# Substitutions in a minibinder against malonyl-[acyl-carrier protein] O-methyltransferase

Target, the methyltransferase from Pseudomonadota: MTEAFYTDKTAVRAAFDKAATTYDAAAFLQREIAQRMGERLQYIRVQPERVLDAGCGTGYASAMLRERYPQSRLLELDLAPGMLRVARDQRSGLKALFDRRKPLQLCGDIEALPLATGSVDLIWSNLALQWCNTPDAAFKEFLRVLKPGGLLMFSTLGPDTLKELRAAFADVDGATHVNHFIDMHDLGDALVNSGFATPVMDMEYITLTYPELKPLLADLKGIGAQNATLGRRNGLMGKSTWQRMVASYERFRRDGELPATYEVVYGHAWKPETAPAQKRADGSQVIEFRPRGQA

Starting binder, 85 residues: MEKPFVHAELEISKRGRVKFKIVVVKDGKKLEIKLDVMVGNKEELKEVLRIYSKIHLKSLELIFNRPELSFEEIVEKLEEFIEKL

Computed backbone of the complex, before any changes:
């Protein structure tokens, strides 16, 4: 029954378009994770000419990426045109008119990138992959658009995300109310199977705390954790079901606060280098067979 | 007193894939750090663990309940753990 976990891309686009002008509380988590991705990136030596921010949202990583790679050109891509408008509007004024390196914007789907093969050196994708129907399609597109030796750097959500909410709903009904997230090791496998080299995966928990459940649930819309899976009944819970879920969630309260756990998965991997072509005097090329690496 | 414990798991595949997990439980809180990495030898594994120990340093200090532990001491303890494998 894989259709129960299939994310409806139409619903995902509509949710982000509605949230683009009110994208404030959920942006904390996305900015925090972007900073933690940046901490990992500092240990990786790359000098990219073109950087893709795949699933850029309101462009919250743009300043950091431009500061770190000031000679690069940044491409901002998001499925939601409202997000791209917010990112653009943050750069208004005369300085923006004369900014030779201001980001270029693309509206598109990371599962079908509107970019040529071998056109970027670094892909930065913060909290975007959890929206994909399968990560395999996104990884194949990432591999396609990367130059040989290019780097993919990403974050996504793992299966323990909102474990408290899952447990509370399990006590109440059998409907799926939280998105299904892919395990860190399965994502690593998908990277290798897609053709990436040397994936490095790690994870951590980030717990947000709330005095009450209502603001917690409001934040889920902005983070995209509210259920958009096909086959799930869309709509409001009945009053009785709501009250039972709230009562079940109260068991998690600690020091006056309700937790919401996010399993954040970080990964990076490389597009393999192509064997260097050797040119002969007549302009023809020799391609060496690259032996399989040894451990 | 709640029983503090540290549990570590290391799985090494034939092709040098290393899955590493640390679980610490203290005072009803659980910290879990997982790595999944491809390495060619123990020295590459040590280097990855040095980098990721620095990334997770605050959490590792909390795990050991030793705020005075230096980064080098944390790495040394992890390397000793690796050498026992």
């Amino acid at each position: 029954m894989t259709e129960a976990f299939y994310t409806d891309k139409t619903a995902v686009r509509a949710a982000f378009d509605k949230a683009a002008t009110t994208y404030d509380a959920a942006a904390f988590l996305q900015r925090e994770i972007a900073q933690r991705m940046g901490e990992r990136l500092q240990y990786i030596r790359v000098q990219p000419e073109r950087v893709l921010d795949a699933g850029c949202g309101t462009g919250y990583a743009s300043a950091m990426l431009r500061e770190r790679y000031p000679q690069s050109r940044l491409l901002e891509l998001d499925l939601a045109p409202g997000m791209l408008r917010v990112a653009r509007d943050q750069r208004s004024g005369l300085k923006a008119l004369f900014d030779r390196r201001k980001p270029l914007q693309l509206c598109g789907d990371i599962e079908a990138l509107p970019l040529a093969t071998g056109s970027v050196d670094l892909i930065w994708s913060n909290l975007a992959l959890q929206w994909c129907n399968t990560p395999d399609a996104a990884f194949k597109e990432f591999l396609r658009v990367l130059k040989p030796g290019g780097l993919l750097m990403f974050s996504t959500l793992g299966p323990d995300t909102l474990k408290e909410l899952r447990a509370a709903f399990a006590d109440v009904d059998g409907a799926t109310h939280v998105n299904h997230f892919i395990d860190m090791h399965d994502l690593g496998d998908a990277l290798v199977n897609s053709g990436f080299a040397t994936p490095v995966m790690d994870m951590e928990y980030i717990t947000l705390t709330y005095p009450e459940l209502k603001p917690l649930l409001a934040d889920l819309k902005g983070i995209g954790a509210q259920n958009a899976t096909l086959g799930r009944r869309n709509g409001l819970m009945g009053k009785s079901t709501w009250q039972r879920m709230v009562a079940s969630y109260e068991r998690f309260r600690r020091d006056g606060e309700l937790p919401a756990t996010y399993e954040v998965v970080y990964g990076h991997a490389w597009k393999p280098e192509t064997a260097p072509a050797q040119k002969r005097a007549d302009g023809s090329q020799v391609i060496e067979f690259r032996p399989r690496g040894q451990a | 007193m709640e029983k503090p414990f540290v549990h570590a798991e290391l799985e090494i595949s034939k092709r040098g894939r290393v899955k590493f997990k640390i679980v610490v439980v203290k005072d009803g809180k659980k910290l879990e750090i997982k790595l999944d990495v491809m390495v060619g030898n123990k020295e590459e594994l040590k280097e990855v663990l040095r980098i990721y120990s620095k990334i997770h340093l605050k959490s590792l200090e909390l795990i050991f309940n030793r705020p005075e532990l230096s980064f080098e001491e944390i790495v040394e303890k992890l390397e000793e753990f690796i050498e026992k494998l």

The site comprised a target strand, Val200 to Tyr205, and neighboring helices. Binder strand 3 paired with that strand through backbone hydrogen bonds from Lys34 to target Met203 and from Asp36 to target Met201. Binder strand 2 reached target His185 and Asp189, while binder helix 1 lay against target Arg40, Tyr43, Val200 and Asp202.

All structures and binding changes were computed, not measured. Each candidate was built from and compared with the parent, the best design up to that point.

## Lys34→Phe + Gly40→Gln + Lys54→Glu

When Lys34→Phe + Gly40→Gln + Lys54→Glu was modeled, the complex was greatly destabilized. In the parent, binder Lys34 had rested against target Met184 and Met203, and Lys54 against target Tyr43, while Gly40 had no lasting contact. The candidate could not be placed reliably on the target, and the loss could not be traced to one substitution.

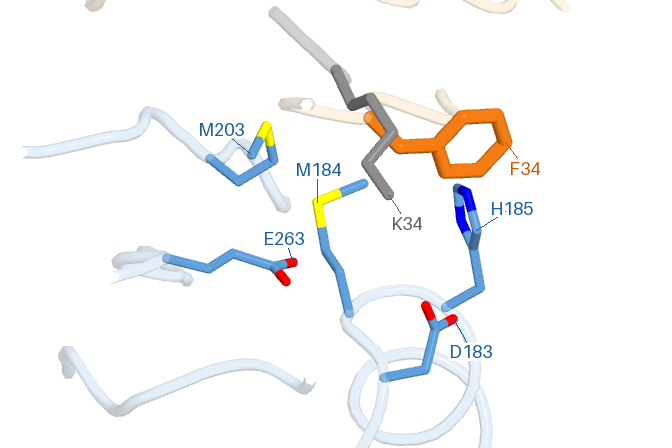
Binder Lys34→Phe, with the old side chain in gray, the new one in orange and target residues, including Met184 and Met203, in blue. The close-ups each come from a single predicted structure, whose polar contacts are dashed; only those that persist from model to model count as bonds in the text.

## Val37→Ala

After Val37→Ala, the binder was predicted to hold the target far more loosely than the parent did. Binder Val37 had packed against target Val200 from strand 3, and with alanine no dependable binding mode emerged. Removing two methyl groups may have left too little hydrophobic support for the paired strands in this particular sequence.

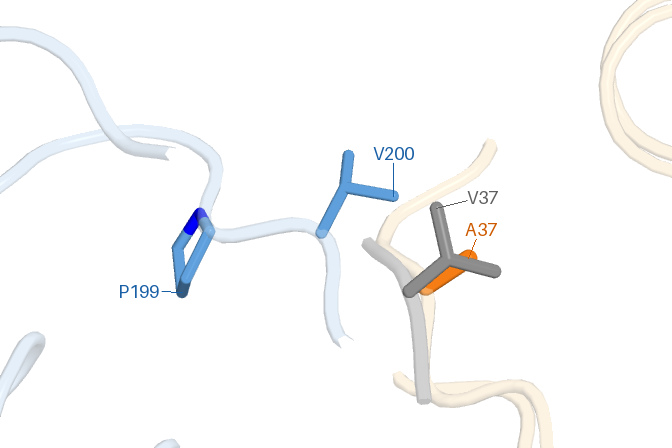
Binder Val37→Ala beside target Pro199 and Val200.

## Gly40→Lys + Glu61→Lys

The Gly40→Lys + Glu61→Lys change seemed to help predicted binding, and this candidate became the parent. Neither binder position, in a loop and helix 1 respectively, steadily touched the target before or after. However, binder Met38 gained a backbone hydrogen bond to target Pro199, suggesting that the substitutions indirectly extended the strand pairing.

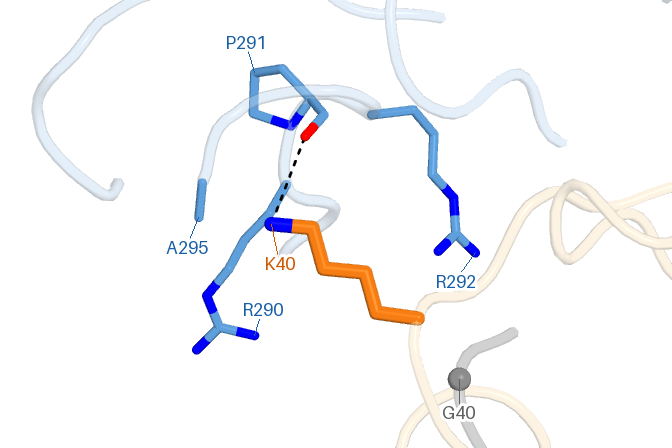
Binder Gly40→Lys with target Arg290, Pro291, Arg292 and Ala295.

## Asp36→Glu + Tyr52→Phe

The Asp36→Glu + Tyr52→Phe candidate looked like a large step backward in the predictions. Binder Asp36 had hydrogen-bonded to target His185, and Tyr52 had covered target Val200 and Asp202. Although both substitutions were conservative, no reliable complex resulted. The longer acid may have fitted poorly beside His185, or the tyrosine hydroxyl may have mattered.

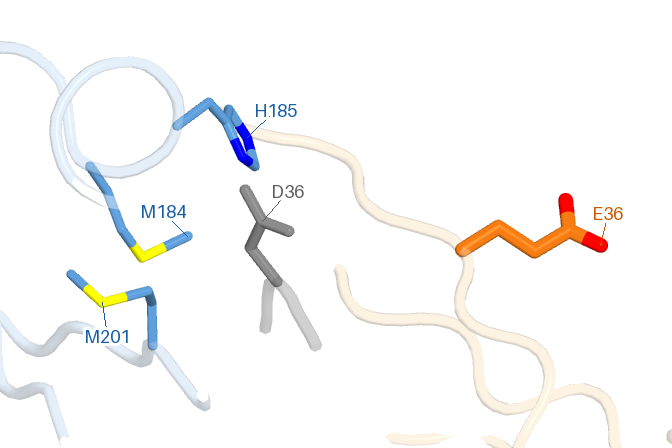
Binder Asp36→Glu with target Met184, His185 and Met201.

## Val37→Ala + Met38→Leu + Lys40→Gly + Lys54→Leu

Modeling Val37→Ala + Met38→Leu + Lys40→Gly + Lys54→Leu gave a much less stable complex. The binder shifted, yet Ala37 still met target Val200, and Leu38 kept the backbone bond to target Pro199 while reaching Thr198. Binder position 54 lost a marginal contact with target Tyr43, and position 40 remained unengaged. These small differences did not explain the loss.

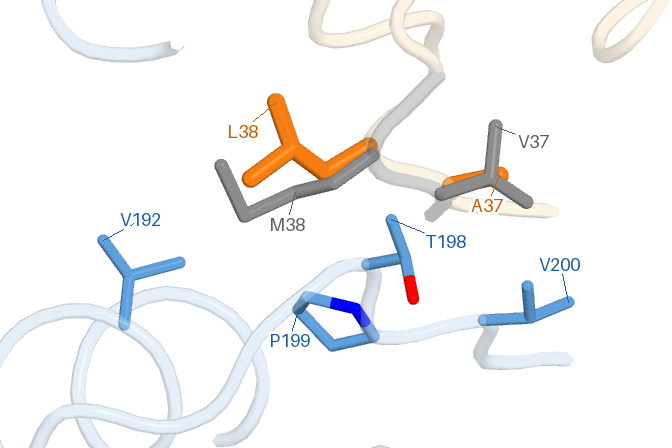
Binder Met38→Leu and Val37→Ala with target Thr198, Pro199 and Val200.

## Ile12→Lys

After Ile12→Lys, the binder was expected to hold on more tightly than the parent, and the substitution was carried forward. Neither side chain at this strand 1 position made steady contact with the target. The binder repositioned, however, and its Arg17 gained packing against target Gly188 and Asp189, so the benefit was probably indirect.

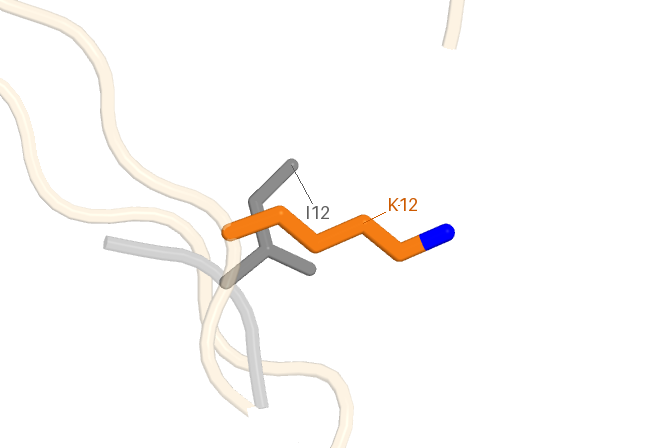
Binder Ile12→Lys, with no target residue near enough to be shown.

## Leu31→Tyr + Val37→Ala + Met38→Leu

The Leu31→Tyr + Val37→Ala + Met38→Leu change appeared to improve computed binding, and all three substitutions entered the parent. Binder Leu31 had lacked a stable partner, whereas Tyr31 hydrogen-bonded to target Glu204 as the binder shifted. Ala37 retained the contact with target Val200, and Leu38 held target Pro199 but not Thr198.

Val37→Ala had been costly alone and had accompanied Met38→Leu in a rejected candidate. Its effect therefore seemed to depend on context, perhaps on Tyr31 or the inherited Lys12.

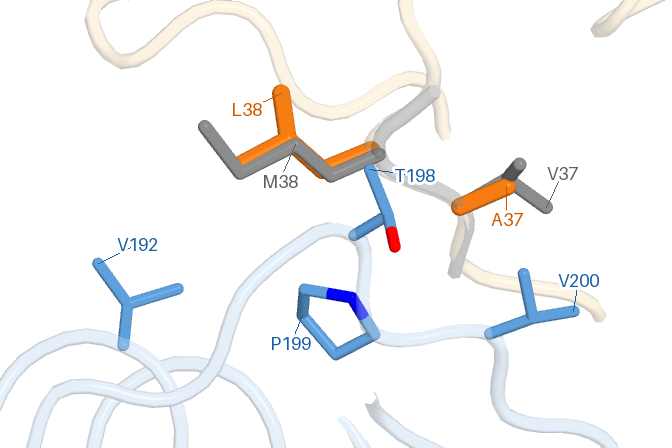
Binder Met38→Leu and Val37→Ala near target Val192, Thr198, Pro199 and Val200.

## Lys34→Gln

The Lys34→Gln candidate looked like a setback for predicted affinity. Glutamine preserved both the backbone bond and the packing with target Met203. The binder moved nonetheless, separating its Val48 from target Val200 and its Ile55 from target Glu39. Lysine's length or charge may have helped to orient the whole binder.

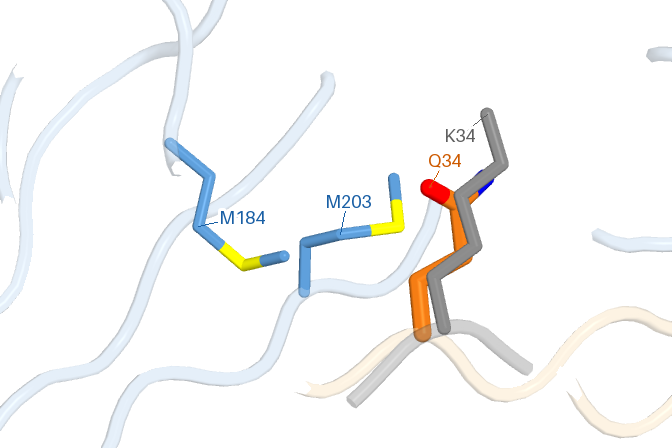
Binder Lys34→Gln beside target Met184 and Met203.

## Arg17→Asn + Lys19→Tyr + Lys34→Ala

With Arg17→Asn + Lys19→Tyr + Lys34→Ala, the modeled complex was strongly destabilized. Binder Arg17 had formed a salt bridge with target Asp189 and a hydrogen bond to the His185 backbone, whereas the shorter, neutral asparagine only grazed Asp189. Tyr19 and Ala34 maintained contact with target His185 and Met203, respectively, while packing elsewhere rearranged. Losing the arginine was a plausible cause, though it was not tested alone.

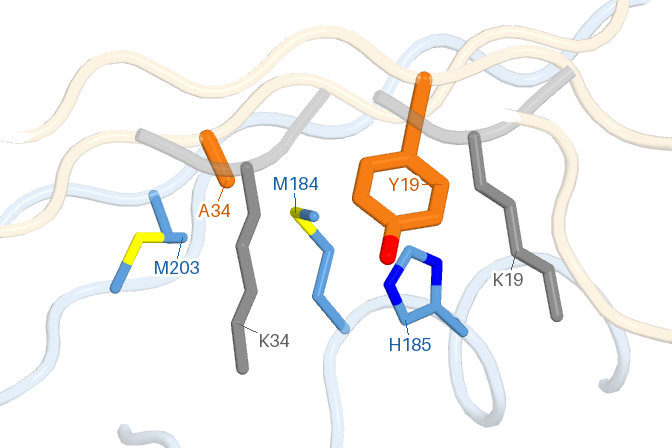
Binder Lys34→Ala and Lys19→Tyr with target Met184, His185 and Met203.

## Ile22→Met + Leu35→Ile + Tyr52→Arg + His56→Gln

After Ile22→Met + Leu35→Ile + Tyr52→Arg + His56→Gln, the binder's predicted grip was looser than the parent's. On helix 1, Arg52 added a salt bridge to target Asp202 and a hydrogen bond to His268. Gln56 kept the bond to target Asp202 and added one to the Met203 backbone. Binder positions 22 and 35 made little or no contact either way.

Arg52 also placed a positive charge beside target Arg40. That repulsion, with the cost of burying polar groups, may have outweighed the new bonds.

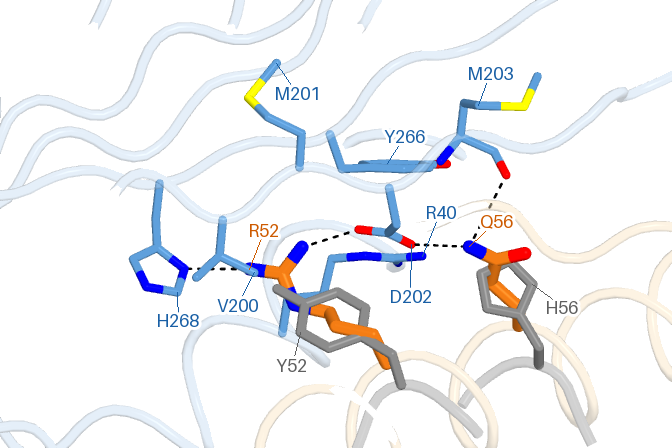
Binder Tyr52→Arg and His56→Gln with target Arg40, Asp202, Met203 and His268.

## Tyr52→Met + Lys54→Glu + Ile55→Met

The Tyr52→Met + Lys54→Glu + Ile55→Met change seemed to hurt modeled binding severely. Binder Met52 touched target Asp202 but lost the ring's contacts with Arg40 and Val200, and Met55 no longer reached target Glu39. Glu54, like the lysine, merely brushed target Tyr43. Flexible methionines probably filled this surface less well than the aromatic and branched side chains had.

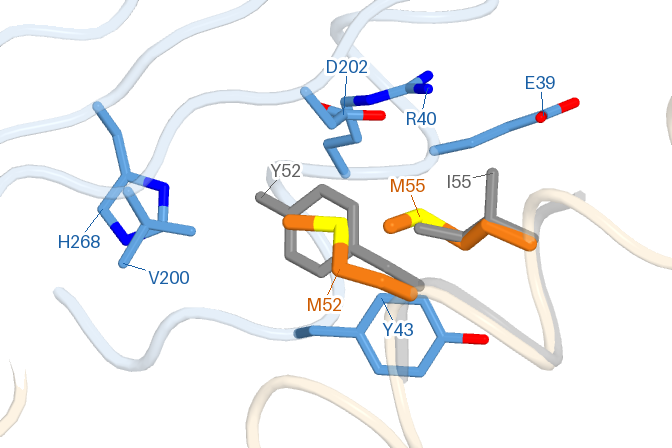
Binder Ile55→Met and Tyr52→Met with target Glu39, Arg40, Tyr43, Val200 and Asp202.

## Arg15→Gln + Leu38→Ile + Ile51→Gln

The Arg15→Gln + Leu38→Ile + Ile51→Gln candidate looked far weaker than the parent in the calculations. In the binder's loops, position 15 lost a faint contact with target Asn193, while Ile38 still held target Pro199. Gln51 remained against target Tyr43, although a polar amide may suit that ring less well than isoleucine. Binder Arg17, Val48 and Ile55 also lost some packing, suggesting a widespread loosening.

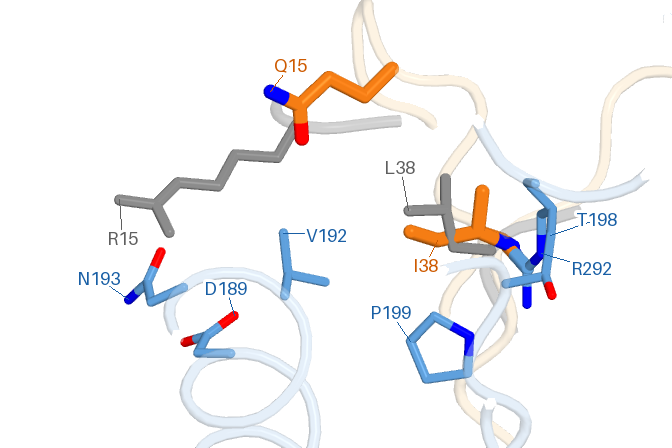
Binder Leu38→Ile and Arg15→Gln with target Asp189, Asn193, Thr198 and Pro199.

## Glu32→Val + Lys34→Arg + Leu35→Phe + Leu38→Ile

When Glu32→Val + Lys34→Arg + Leu35→Phe + Leu38→Ile was modeled, the complex was destabilized. Binder Arg34 gained salt bridges to target Asp183 and Glu263 and a hydrogen bond to His185. Phe35 settled against target Val200, and Val32 and Ile38 kept their predecessors' contacts. However, binder Arg17 lost its packing with target Gly188 and Asp189, as did Val48 with target Val200. The new interactions may have come at the expense of more useful ones.

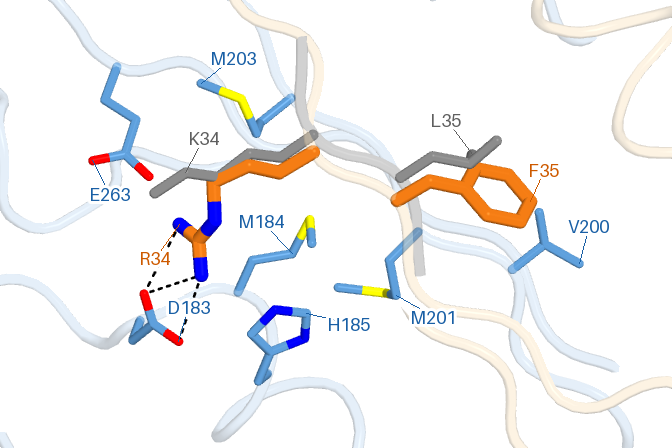
Binder Lys34→Arg and Leu35→Phe with target Asp183, His185, Val200 and Glu263.

## Asp36→Leu + Ile55→Glu

After Asp36→Leu + Ile55→Glu, the binder was predicted to hold on much more loosely than the parent, with no well-defined placement. Leucine could not reproduce the side-chain hydrogen bond from binder Asp36 to target His185. Glutamate introduced a charge where Ile55 had nestled among target Glu39, Arg40 and Tyr43. Either could have been responsible.

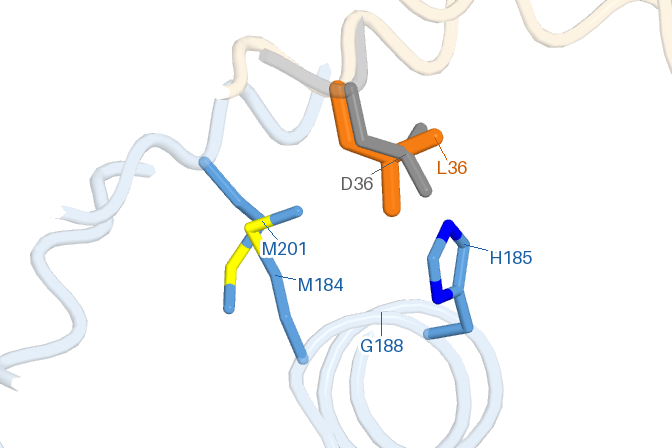
Binder Asp36→Leu with target Met184, His185, Gly188 and Met201.

## Arg15→Ser + Leu62→Lys + Glu76→Lys + Glu83→Asp

The Arg15→Ser + Leu62→Lys + Glu76→Lys + Glu83→Asp change seemed to strengthen predicted binding, and all four substitutions were kept. Binder Ser15 gave up a glancing contact with target Asn193, and the three helix positions had no persistent target contact before or after. The contacts did not account for the gain.

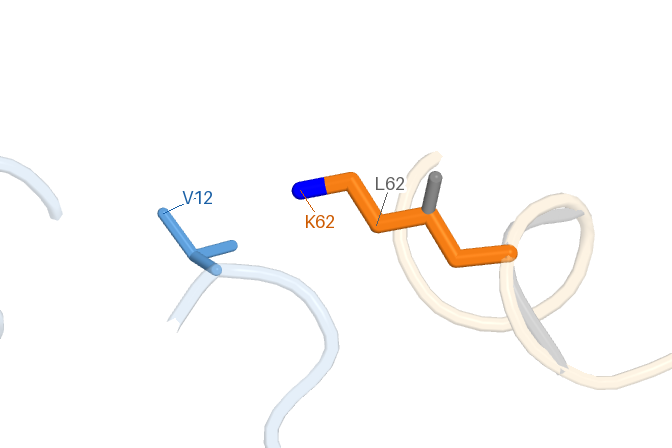
Binder Leu62→Lys with target Val12.

## The resulting design and its interface

Best design overall: MEKPFVHAELEKSKSGRVKFKIVVVKDGKKYEIKLDALVKNKEELKEVLRIYSKIHLKSLKKIFNRPELSFEEIVKKLEEFIDKL

Its predicted binding was far better than that of the starting binder. It carried Ile12→Lys + Arg15→Ser + Leu31→Tyr + Val37→Ala + Met38→Leu + Gly40→Lys + Glu61→Lys + Leu62→Lys + Glu76→Lys + Glu83→Asp. The confidently modeled interface included a salt bridge from binder Lys58 to target Glu39, but the bond from Tyr31 to target Glu204 was no longer evident.

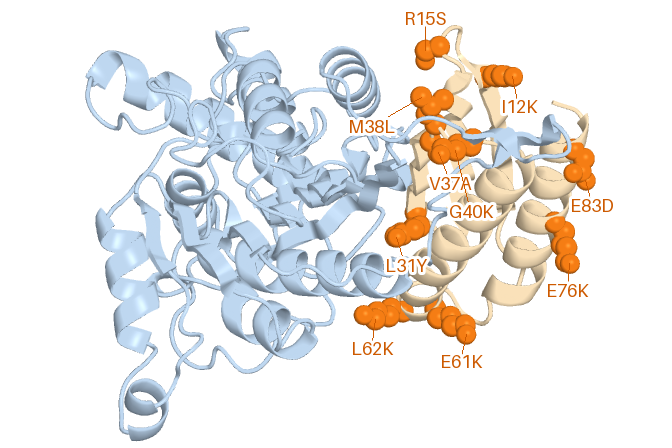
The final complex, with the target in pale blue, the binder in pale orange and side chains that differ from the start as orange spheres.

The predictions favored a binder strand whose backbone at positions 34, 36 and 38 paired with target Met203, Met201 and Pro199. Along it, they favored lysine at 34, aspartate at 36 for target His185, and nonpolar residues at 37 and 38, with alanine at 37 tolerated only in some contexts. Arginine at binder position 17 complemented target Asp189. On helix 1, the preferred arrangement placed Val48 and Tyr52 over target Val200, Ile51 and Ile55 against target Tyr43, and His56 within hydrogen-bonding reach of target Asp202.

The predictions disfavored candidates that replaced binder Arg17, Lys34, Asp36 or Tyr52, made positions 51 or 55 polar, or put a positive charge at 52 beside target Arg40, although most of this evidence came from combined substitutions. Extra salt bridges did not ensure better computed binding, whereas several gains followed the introduction of lysines outside the contact surface.